Interviewer: The surface in question is a mostly helical face of an esterase from Acinetobacter, where leucines, isoleucines and valines sit among glutamines and glutamates. A 64-residue minibinder covers it.
Target sequence: MSKNILFIHGFASVGQGLKSLQLQQMFDGQVLAPDLVHRPLQDVQTLSQLVAQHQIKTVIGSSLGGFYALLLALKYPINLILINPALQSPVTLQKYIGTVQRSDGQTFEWSEQQIAELSILLQNILLENLQKLDKSSVLVLLATRDEVLDYRIAAQLLQGANILLDEKADHRFADLQPYASLLQQWHQRP
Starting binder sequence: MKKEEEEEAEEMTSEIVSIIKELFKKAAEGDGPPDDFADLLSPEDRERFKKLLEKLRKYLKKKR

Structure prediction before any mutation:
């Protein structure tokens, strides 16, 4: 069985959760949903290896996972789906420096080193590579009630992509069912 | 010593984050994405940003 869809979860979440369960049902179990270790340079290397090993066609990224998904789309010819992407993650995640608890209860250390690594990755996106993105291959779901991120920043940065605003969702964007057909059609694109 | 290197890295990271915050603020005020996001920074800030990131890459290499 080939798992050709990669789901990348957000900060302090886990791969196997509510969103990935819905995606597995939408895509007949074809979703690979690894856990991030929250070491940004290491996570990017691991995710890149998964893209190559599994011949990933579509990457779906939520929040911080959206930041990583965008990086992968600049390197690999994939269909990209972004859900409330955290595109200025070094800024928004600086306040979590310290011991952080994952949604499954495990803990990890988040430090200035991780912020520095995110900053280096962001520089590659913004200053060197964003113009190379084929925005016609990018679907973006943004919650206008996002209480964590200002959705207008992602809308501005990704102008030209396929952006849908959801006026009822929040940052978590917990219910993907209204978009099931669209997500399936996006994965089927050539 | 180790304390001095960590303090310098923290200061560089804080300064980098501040520049990133200003960059995104300016991007949110514009009409669509610029052709080059670096154009939203003054020449001084652009040069400072590049120098800070280069120093930070070297520090991270030392720390692994």
């Amino acid at each position: 069985m080939s798992k050709n869809i990669l789901f990348i979860h957000g900060f302090a979440s886990v791969g196997q959760g509510l969103k990935s369960l819905q995606l597995q049902q939408m895509f007949d179990g074809q979703v690979l949903a690894p856990d991030l270790v929250h070491r940004p340079l290491q996570d990017v290397q691991t995710l890149s290896q998964l893209v190559a090993q599994h011949q990933i066609k579509t990457v779906i990224g939520s929040s911080l996972g959206g930041f990583y998904a965008l990086l992968l789309a600049l390197k690999y010819p994939i269909n990209l789906i972004l859900i409330n992407p955290a595109l200025q993650s070094p800024v928004t995640l600086q306040k979590y420096i310290g011991t952080v608890q994952r949604s499954d209860g495990q803990t990890f250390e988040w430090s200035e080193q991780q912020i520095a690594e995110l900053s280096i990755l962001l520089q590659n996106i913004l200053l060197e590579n964003l113009q190379k993105l084929d925005k016609s291959s990018v679907l973006v779901l943004l919650a206008t009630r996002d209480e964590v991120l200002d959705y207008r920043i992602a809308a501005q940065l990704l102008q030209g992509a396929n952006i849908l605003l959801d006026e009822k969702a929040d940052h978590r964007f917990a219910d993907l069912q209204p978009y099931a057909s669209l997500l399936q059609q996006w994965h089927q694109r050539p | 010593m180790k304390k001095e290197e960590e303090e310098e890295a923290e200061e560089m990271t804080s300064e980098i984050v501040s520049i990133i915050k200003e960059l995104f603020k300016k991007a949110a005020e514009g009409d669509g994405p610029p052709d080059d996001f670096a154009d939203l920074l003054s020449p001084e800030d652009r040069e400072r940003f590049k120098k800070l990131l280069e120093k930070l890459r070297k520090y991270l290499k030392k720390k692994r």
How does the starting binder sit on that face?

Designer: With two helices and the loop between them. On the first helix, the binder's Val17, Ile20 and Phe24 lie against target residues such as Pro90, Val91, Leu122 and Ile153. The loop places the binder's Phe37 among the target's Leu126, Leu130 and Leu157. The second helix adds Phe49, Leu53, Leu56, Arg57 and Leu60, which meet the target between Gln113 and Leu127. The structures and the binding effects discussed here are all computed predictions; none has been measured.

Interviewer: The first step pairs V17S on helix 1 with D35N in the loop. What do the old residues do?

Designer: Val17 rests against the target's Pro90, Val91 and Gln94, while Asp35 makes a hydrogen bond to Gln131 through its backbone. The pair is computed to be unfavorable, so the working design stays as it was. Ser17 trades its nonpolar contacts for a hydrogen bond to Gln94, and Asn35 has only faint contact with Asn129 and Gln131. Serine is smaller and more polar than valine, which probably suits Pro90 and Val91 less well, though D35N may share the blame.

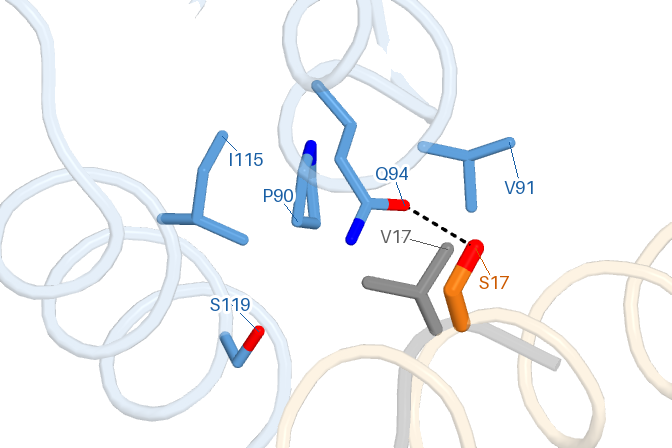
Close-up of V17S, with the old side chain in gray, the new one in orange and target residues Pro90, Val91, Gln94, Ile115 and Ser119 in blue. Here and below, any dashes link polar atoms that lie close in one sampled model; only those that persist from model to model count as bonds in the text.

Interviewer: Next come A38Q, at the end of the loop, and F49P, on helix 2. What is there to lose?

Designer: Ala38 only grazes the target's Leu127, whereas Phe49 lies firmly against that same leucine. Together the mutations are predicted to be severely deleterious, and neither is kept. The model settles on no reliable placement for either new residue, so there are no new contacts to read. Proline tends to break helices, and that is a likely reason, but the step doesn't separate it from A38Q.

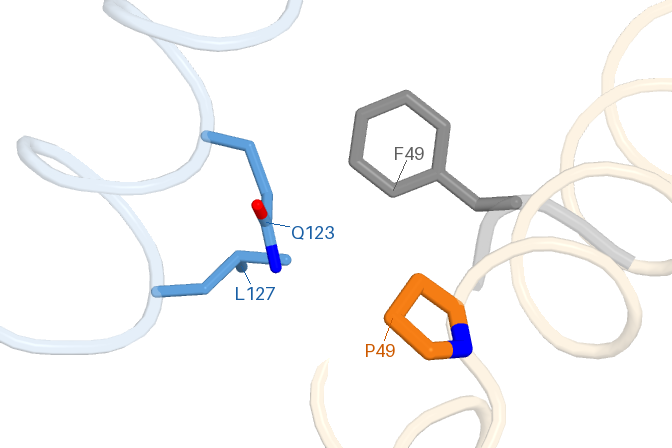
Close-up of F49P laid onto the earlier design's pose, with target residues Gln123 and Leu127.

Interviewer: The following step returns to position 17 with V17L and adds L56Q on helix 2. Would a larger nonpolar residue help?

Designer: Val17 still has Pro90, Val91 and Gln94 as its neighbors, and Leu56 sits on the target's Ala116. Predicted affinity falls, and the working design doesn't change. Leu17 keeps Pro90 and Gln94 but loses Val91. Gln56 touches Ala116 and Ile120 and gains a hydrogen bond to Ser119, yet the binder's Thr13 loses Ile115 and its Ile20 loses Val91. Leucine's different shape may fit less well at 17, but the two mutations can't be told apart here.

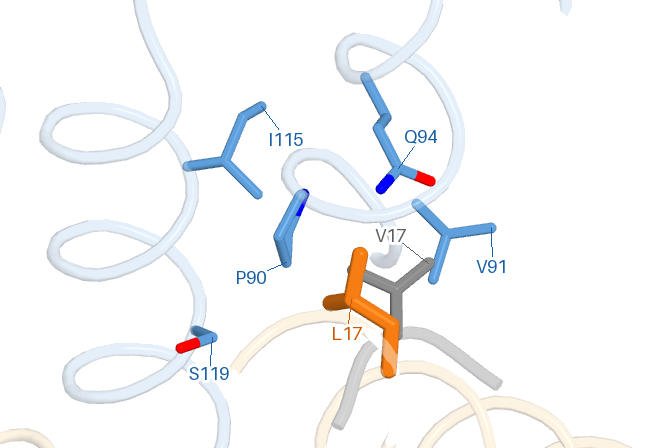
Close-up of V17L, with target residues Pro90, Val91, Gln94, Ile115 and Ser119.

Interviewer: Now two phenylalanines shrink at once: F24L on helix 1 and F49V on helix 2. How much do they hold?

Designer: Phe24 spans a wide patch of the target, touching Leu87, Gln88, Leu122, Leu126 and Ile153. Phe49 covers Leu127. The double mutation is predicted to be damaging, so both phenylalanines remain. Leu24 reaches Gln88, Ile153 and Leu157 but gives up the two leucines at 122 and 126, and Val49 makes only light contact with Gln123 and Leu127. The likely reason is lost size, since both replacements are smaller than phenylalanine.

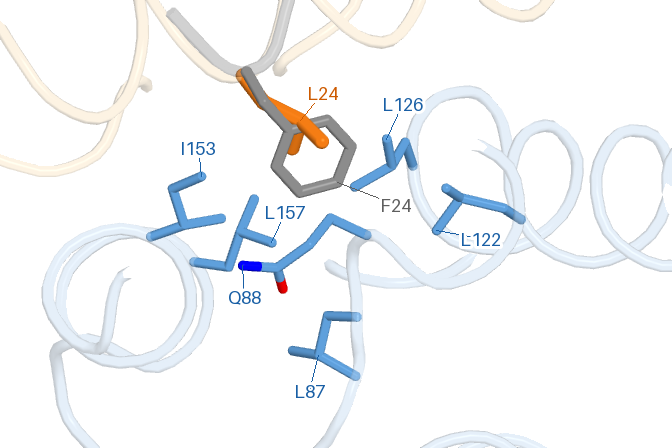
Close-up of F24L, with target residues Leu87, Gln88, Leu122, Leu126, Ile153 and Leu157.

Interviewer: The next step goes the other way, with two aromatic residues: I20W on helix 1 and R57F on helix 2. What do they replace?

Designer: Ile20 contacts the target's Pro90, Val91, Ser119 and Leu122. Arg57 lies along Ile120 and hydrogen-bonds to Gln123. The pair is predicted to be neutral, and it isn't carried forward. Trp20 extends to Gln123 and Leu126 and gains a hydrogen bond to Ser119, while Phe57 reaches Leu41, Glu117 and Ile120. Against that, the hydrogen bond to Gln123 goes, as does the one from the backbone of the binder's Gly30 to Gln156. Gains and losses may simply cancel.

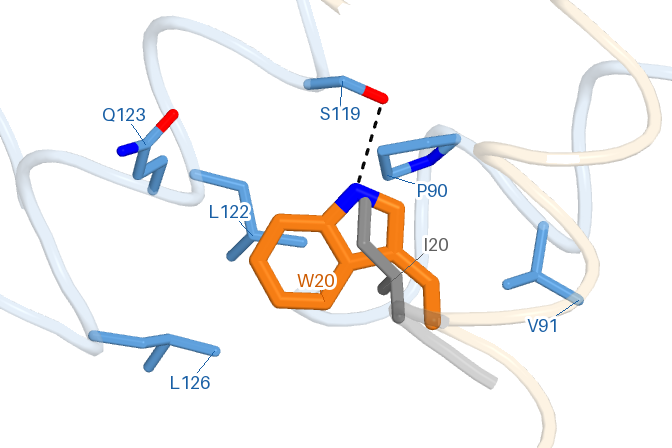
Close-up of I20W, with target residues Pro90, Val91, Ser119, Leu122, Gln123 and Leu126.

Interviewer: F24L comes back, this time with L56Q. Both have appeared before, with other partners. Do they get along?

Designer: The old residues have the same roles: Phe24 on its broad patch from Leu87 to Ile153, Leu56 on Ala116. This combination is computed to be strongly unfavorable, and the working design keeps both originals. The model no longer places either new residue with confidence, so the contacts don't explain the drop. A plausible reading is that the interface loses too much nonpolar surface at once, from a smaller residue at 24 and a polar one at 56.

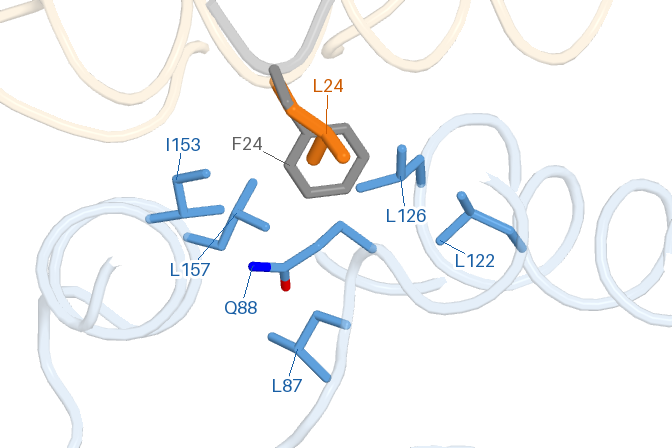
Close-up of F24L, with target residues Leu87, Gln88, Leu122, Leu126, Ile153 and Leu157.

Interviewer: Next are two conservative changes on helix 2, L53I and R57K. Can such small edits matter?

Designer: Leu53 touches the target's Ser119, Ile120 and Gln123, and Arg57 has Ile120 plus its hydrogen bond to Gln123. The pair is predicted to be beneficial, and both mutations enter the working design. The contacts don't explain why: Ile53 keeps Ile120 and Gln123 but leaves Ser119, and Lys57 keeps Ile120 without the hydrogen bond. What can be said is that the nonpolar character at 53 and the positive charge at 57 are both preserved. Which mutation helps, or whether both do, stays open.

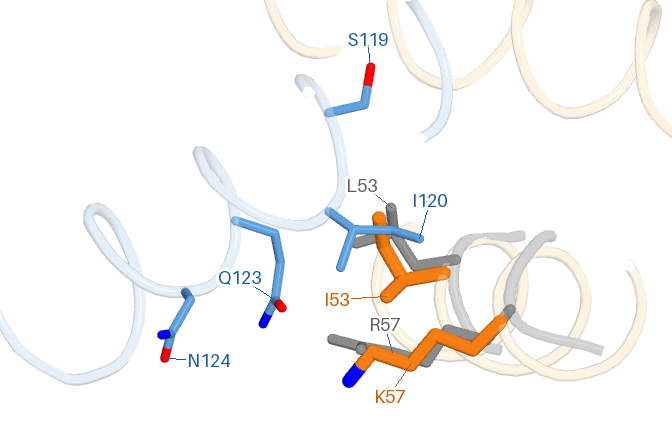
Close-up of L53I and R57K, with target residues Ser119, Ile120, Gln123 and Asn124.

Interviewer: On that updated design, A27V is tried alone, near the end of helix 1. What does the alanine contribute?

Designer: Its backbone hydrogen-bonds to the target's Gln156. Even so, predicted affinity rises with valine, and A27V joins the working design. Val27 has light contact with Ile153 and Gln156, the backbone hydrogen bond is no longer seen, and the binder's Phe37 regains Leu130. The extra nonpolar bulk probably outweighs the lost bond, although the contacts at 27 itself are thin support for that.

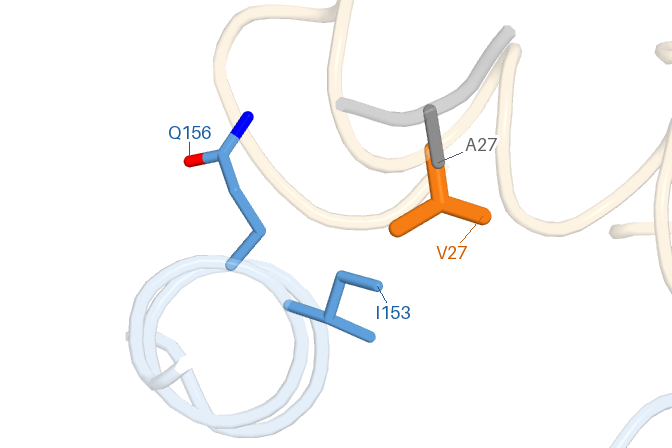
Close-up of A27V, with target residues Ile153 and Gln156.

Interviewer: Then the loop phenylalanine becomes acidic, F37E, again a single mutation. What surrounds it?

Designer: Three target leucines: Leu126, Leu130 and Leu157. Glutamate is predicted to be deleterious there, and Phe37 stays. Glu37 still lies near Leu126 and Leu157 but loses Leu130. A charged side chain is a poor match for a leucine-lined site, and since nothing else changes, the predicted loss belongs to this mutation.

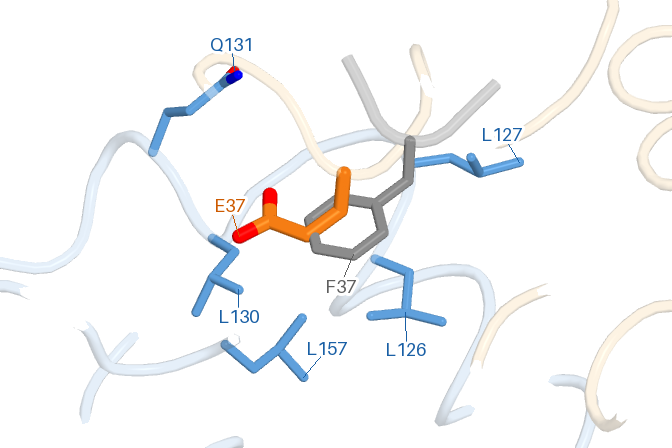
Close-up of F37E, with target residues Leu126, Leu127, Leu130, Gln131 and Leu157.

Interviewer: Helix 2 gets F49L and K63L together. Does it miss the phenylalanine or the lysine?

Designer: Phe49 now touches the target's Gln123 and Leu127, and Lys63 hydrogen-bonds to Gln113. The step is predicted to be tolerated, with no real change, so the working design keeps Phe49 and Lys63. Leu49 holds on to Gln123 only, and Leu63 lies against Gln113 without the hydrogen bond. Both leucines still offer nonpolar contact, which may be enough at these positions.

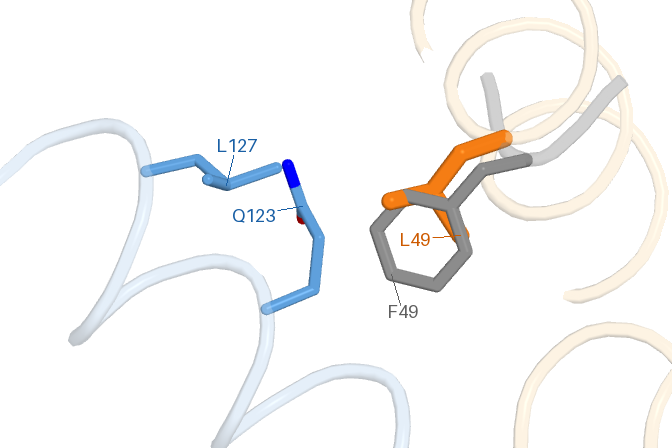
Close-up of F49L, with target residues Gln123 and Leu127.

Interviewer: Back on helix 1, I16E is joined by F24Y. Tyrosine is still aromatic, so is that a gentle change?

Designer: Ile16 has slight contact with the target's Ser119, and Phe24 covers Leu87, Gln88, Leu122, Leu126 and Ile153. The pair is computed to be highly unfavorable and is dropped. Neither new residue gets a dependable placement. Glutamate adds a charge and tyrosine a polar hydroxyl to a largely nonpolar helix face, and either could be responsible.

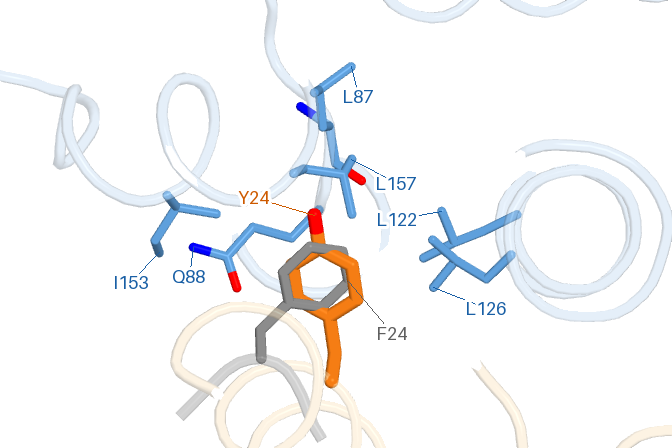
Close-up of F24Y laid onto the earlier design's pose, with target residues Leu87, Gln88, Leu122, Leu126, Ile153 and Leu157.

Interviewer: F49L is now tested by itself. What does that settle?

Designer: Phe49 has the same two neighbors, Gln123 and Leu127. Alone, the mutation is predicted to be neutral, and phenylalanine stays in the working design. Leu49 again touches Gln123 but not Leu127. Leucine is smaller but still nonpolar, which seems sufficient here. As the earlier pair with K63L is also neutral, K63L appears to add little either way.

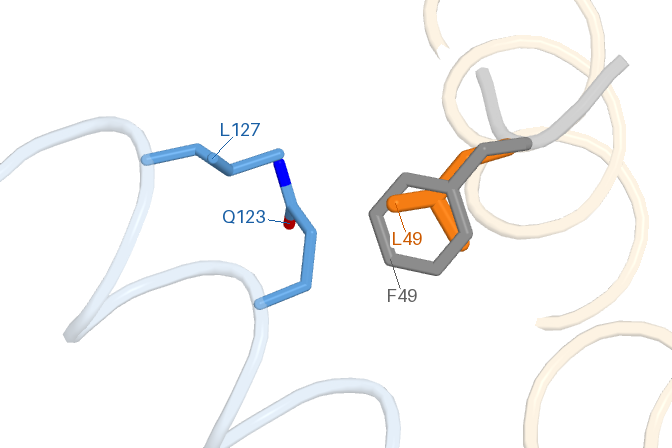
Close-up of F49L, with target residues Gln123 and Leu127.

Interviewer: The next step undoes an accepted change, V27A, and adds A28M beside it. What should a reader watch for?

Designer: Val27 and Ala28 both have only light contact with the target's Ile153 and Gln156. The pair is predicted to be tolerated, with no net change, so Val27 and Ala28 remain. Ala27 recovers its backbone hydrogen bond to Gln156, and Met28 reaches Arg152, Ile153 and Gln156. Because going back to alanine at 27 means giving up a predicted gain, the larger, nonpolar methionine probably makes up for it.

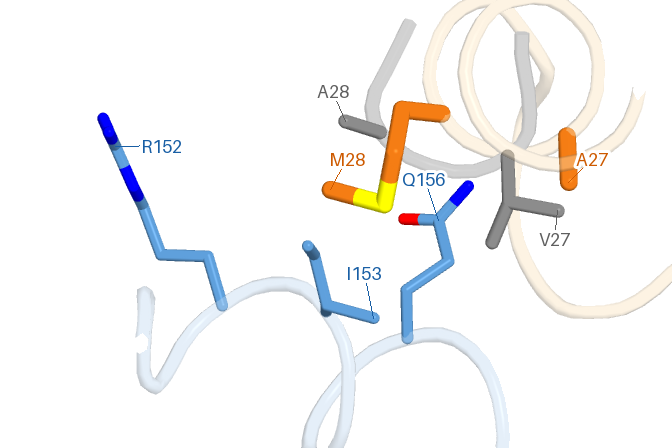
Close-up of V27A and A28M, with target residues Arg152, Ile153 and Gln156.

Interviewer: V17L gets another hearing, with K63Q instead of L56Q. Does the new partner change the picture?

Designer: In the working design Val17 touches the target's Val91 and Gln94, and Lys63 has its hydrogen bond to Gln113. Predicted affinity falls, and neither mutation is kept. Leu17 contacts only Pro90, Gln63 just brushes Gln113, and the binder's Ile20 loses Val91 and Ser119. Leucine's shape again looks like a poorer fit at 17, though K63Q could contribute.

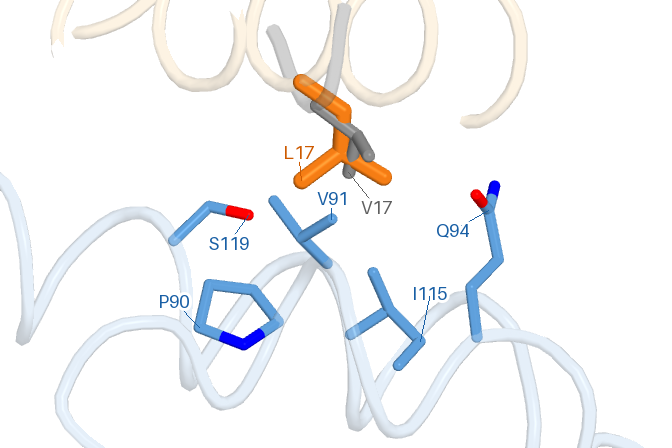
Close-up of V17L, with target residues Pro90, Val91, Gln94, Ile115 and Ser119.

Interviewer: Isoleucine is closer in shape to valine. What about V17I with K21H?

Designer: Val17 has Val91 and Gln94, and Lys21 lies along Val91 too. The pair is predicted to be damaging, and the working design stands. Ile17 actually gains contacts, touching Pro90, Val91, Gln94 and Ile115, but His21 makes only weak contact with Val91 and the binder's Ile20 loses Ser119. Histidine's shorter reach may be the problem, or the extra bulk at 17; the step can't say which.

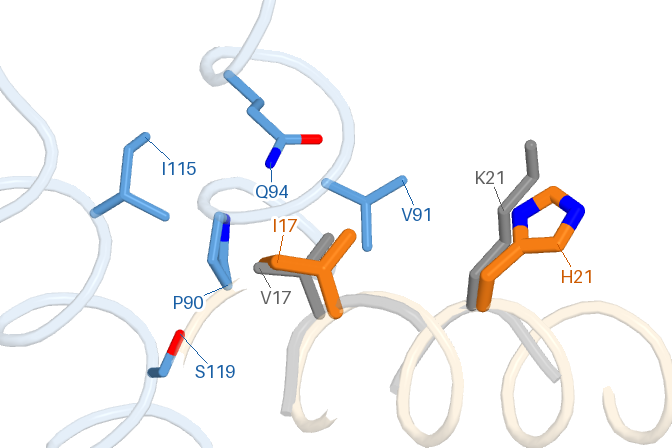
Close-up of V17I and K21H, with target residues Pro90, Val91, Gln94, Ile115 and Ser119.

Interviewer: Position 20 is revisited with I20F, alongside D36S in the loop. What do the old residues hold?

Designer: Ile20 touches the target's Val91, Ser119 and Leu122, while Asp36 has marginal contact with Leu127 and Gln131. The step is predicted to be advantageous, and both mutations are carried forward. Phe20 contacts Pro90, Ser119, Leu122 and Leu126, and Ser36 has no lasting contact. On the same helix, Thr13 gains a hydrogen bond to the target's Glu112. Phenylalanine's larger nonpolar surface is a likely contributor, but D36S isn't tested apart from it.

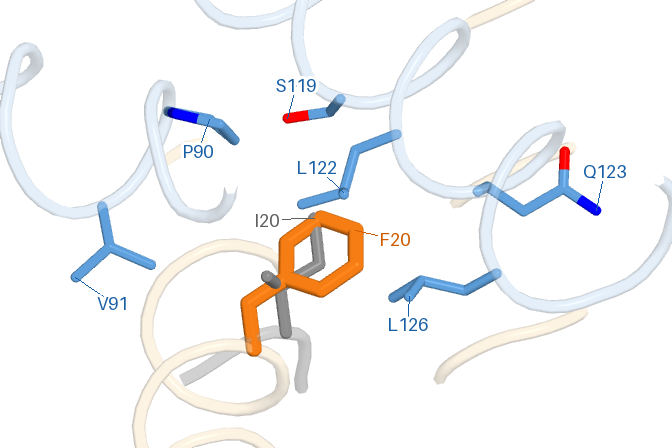
Close-up of I20F, with target residues Pro90, Val91, Ser119, Leu122, Gln123 and Leu126.

Interviewer: Which design ends up best?

Designer: This last one, carrying I20F, A27V, D36S, L53I and R57K. Its predicted affinity is far above that of the starting binder, and its modelled interface is confident.
Final binder sequence: MKKEEEEEAEEMTSEIVSIFKELFKKVAEGDGPPDSFADLLSPEDRERFKKLIEKLKKYLKKKR

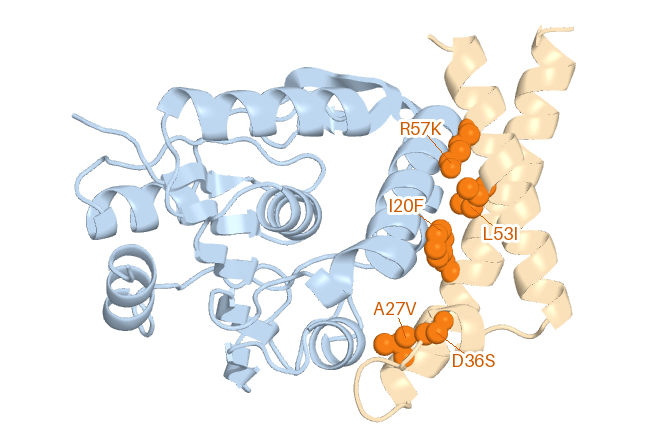
The whole final complex, with the target in pale blue, the binder in pale orange and the side chains that differ from the start as orange spheres.

Interviewer: What, then, does this target want from a binder?

Designer: The predictions favor nonpolar side chains along helix 1 and in the loop, facing the target's leucines. Phenylalanine is the choice at 24, where every step with leucine or tyrosine loses, though always with a partner mutation. At 37 the evidence is cleaner: phenylalanine suits the leucine-lined site, and glutamate alone is harmful. Position 20 accepts large aromatics, and phenylalanine is part of a predicted gain. Valine is the safe choice at 17, since serine, leucine and isoleucine all appear only in losing steps, never alone.

At 27, valine beats alanine in a clean comparison, and methionine at 28 is a reasonable alternative to explore. On helix 2, isoleucine at 53 with lysine at 57 is favored as a pair. Position 49 takes phenylalanine or leucine equally well, while proline there is a risk. Leucine is the cautious choice at 56, because glutamine appears in two losing steps. Lysine at 63 can hydrogen-bond to the target's Gln113, but leucine seems to serve as well.

What to avoid is polar or charged groups where the target is nonpolar, and several cuts to the nonpolar surface at once. A new hydrogen bond doesn't guarantee a gain: serine at 17 and glutamine at 56 each form one in steps that are predicted to lose.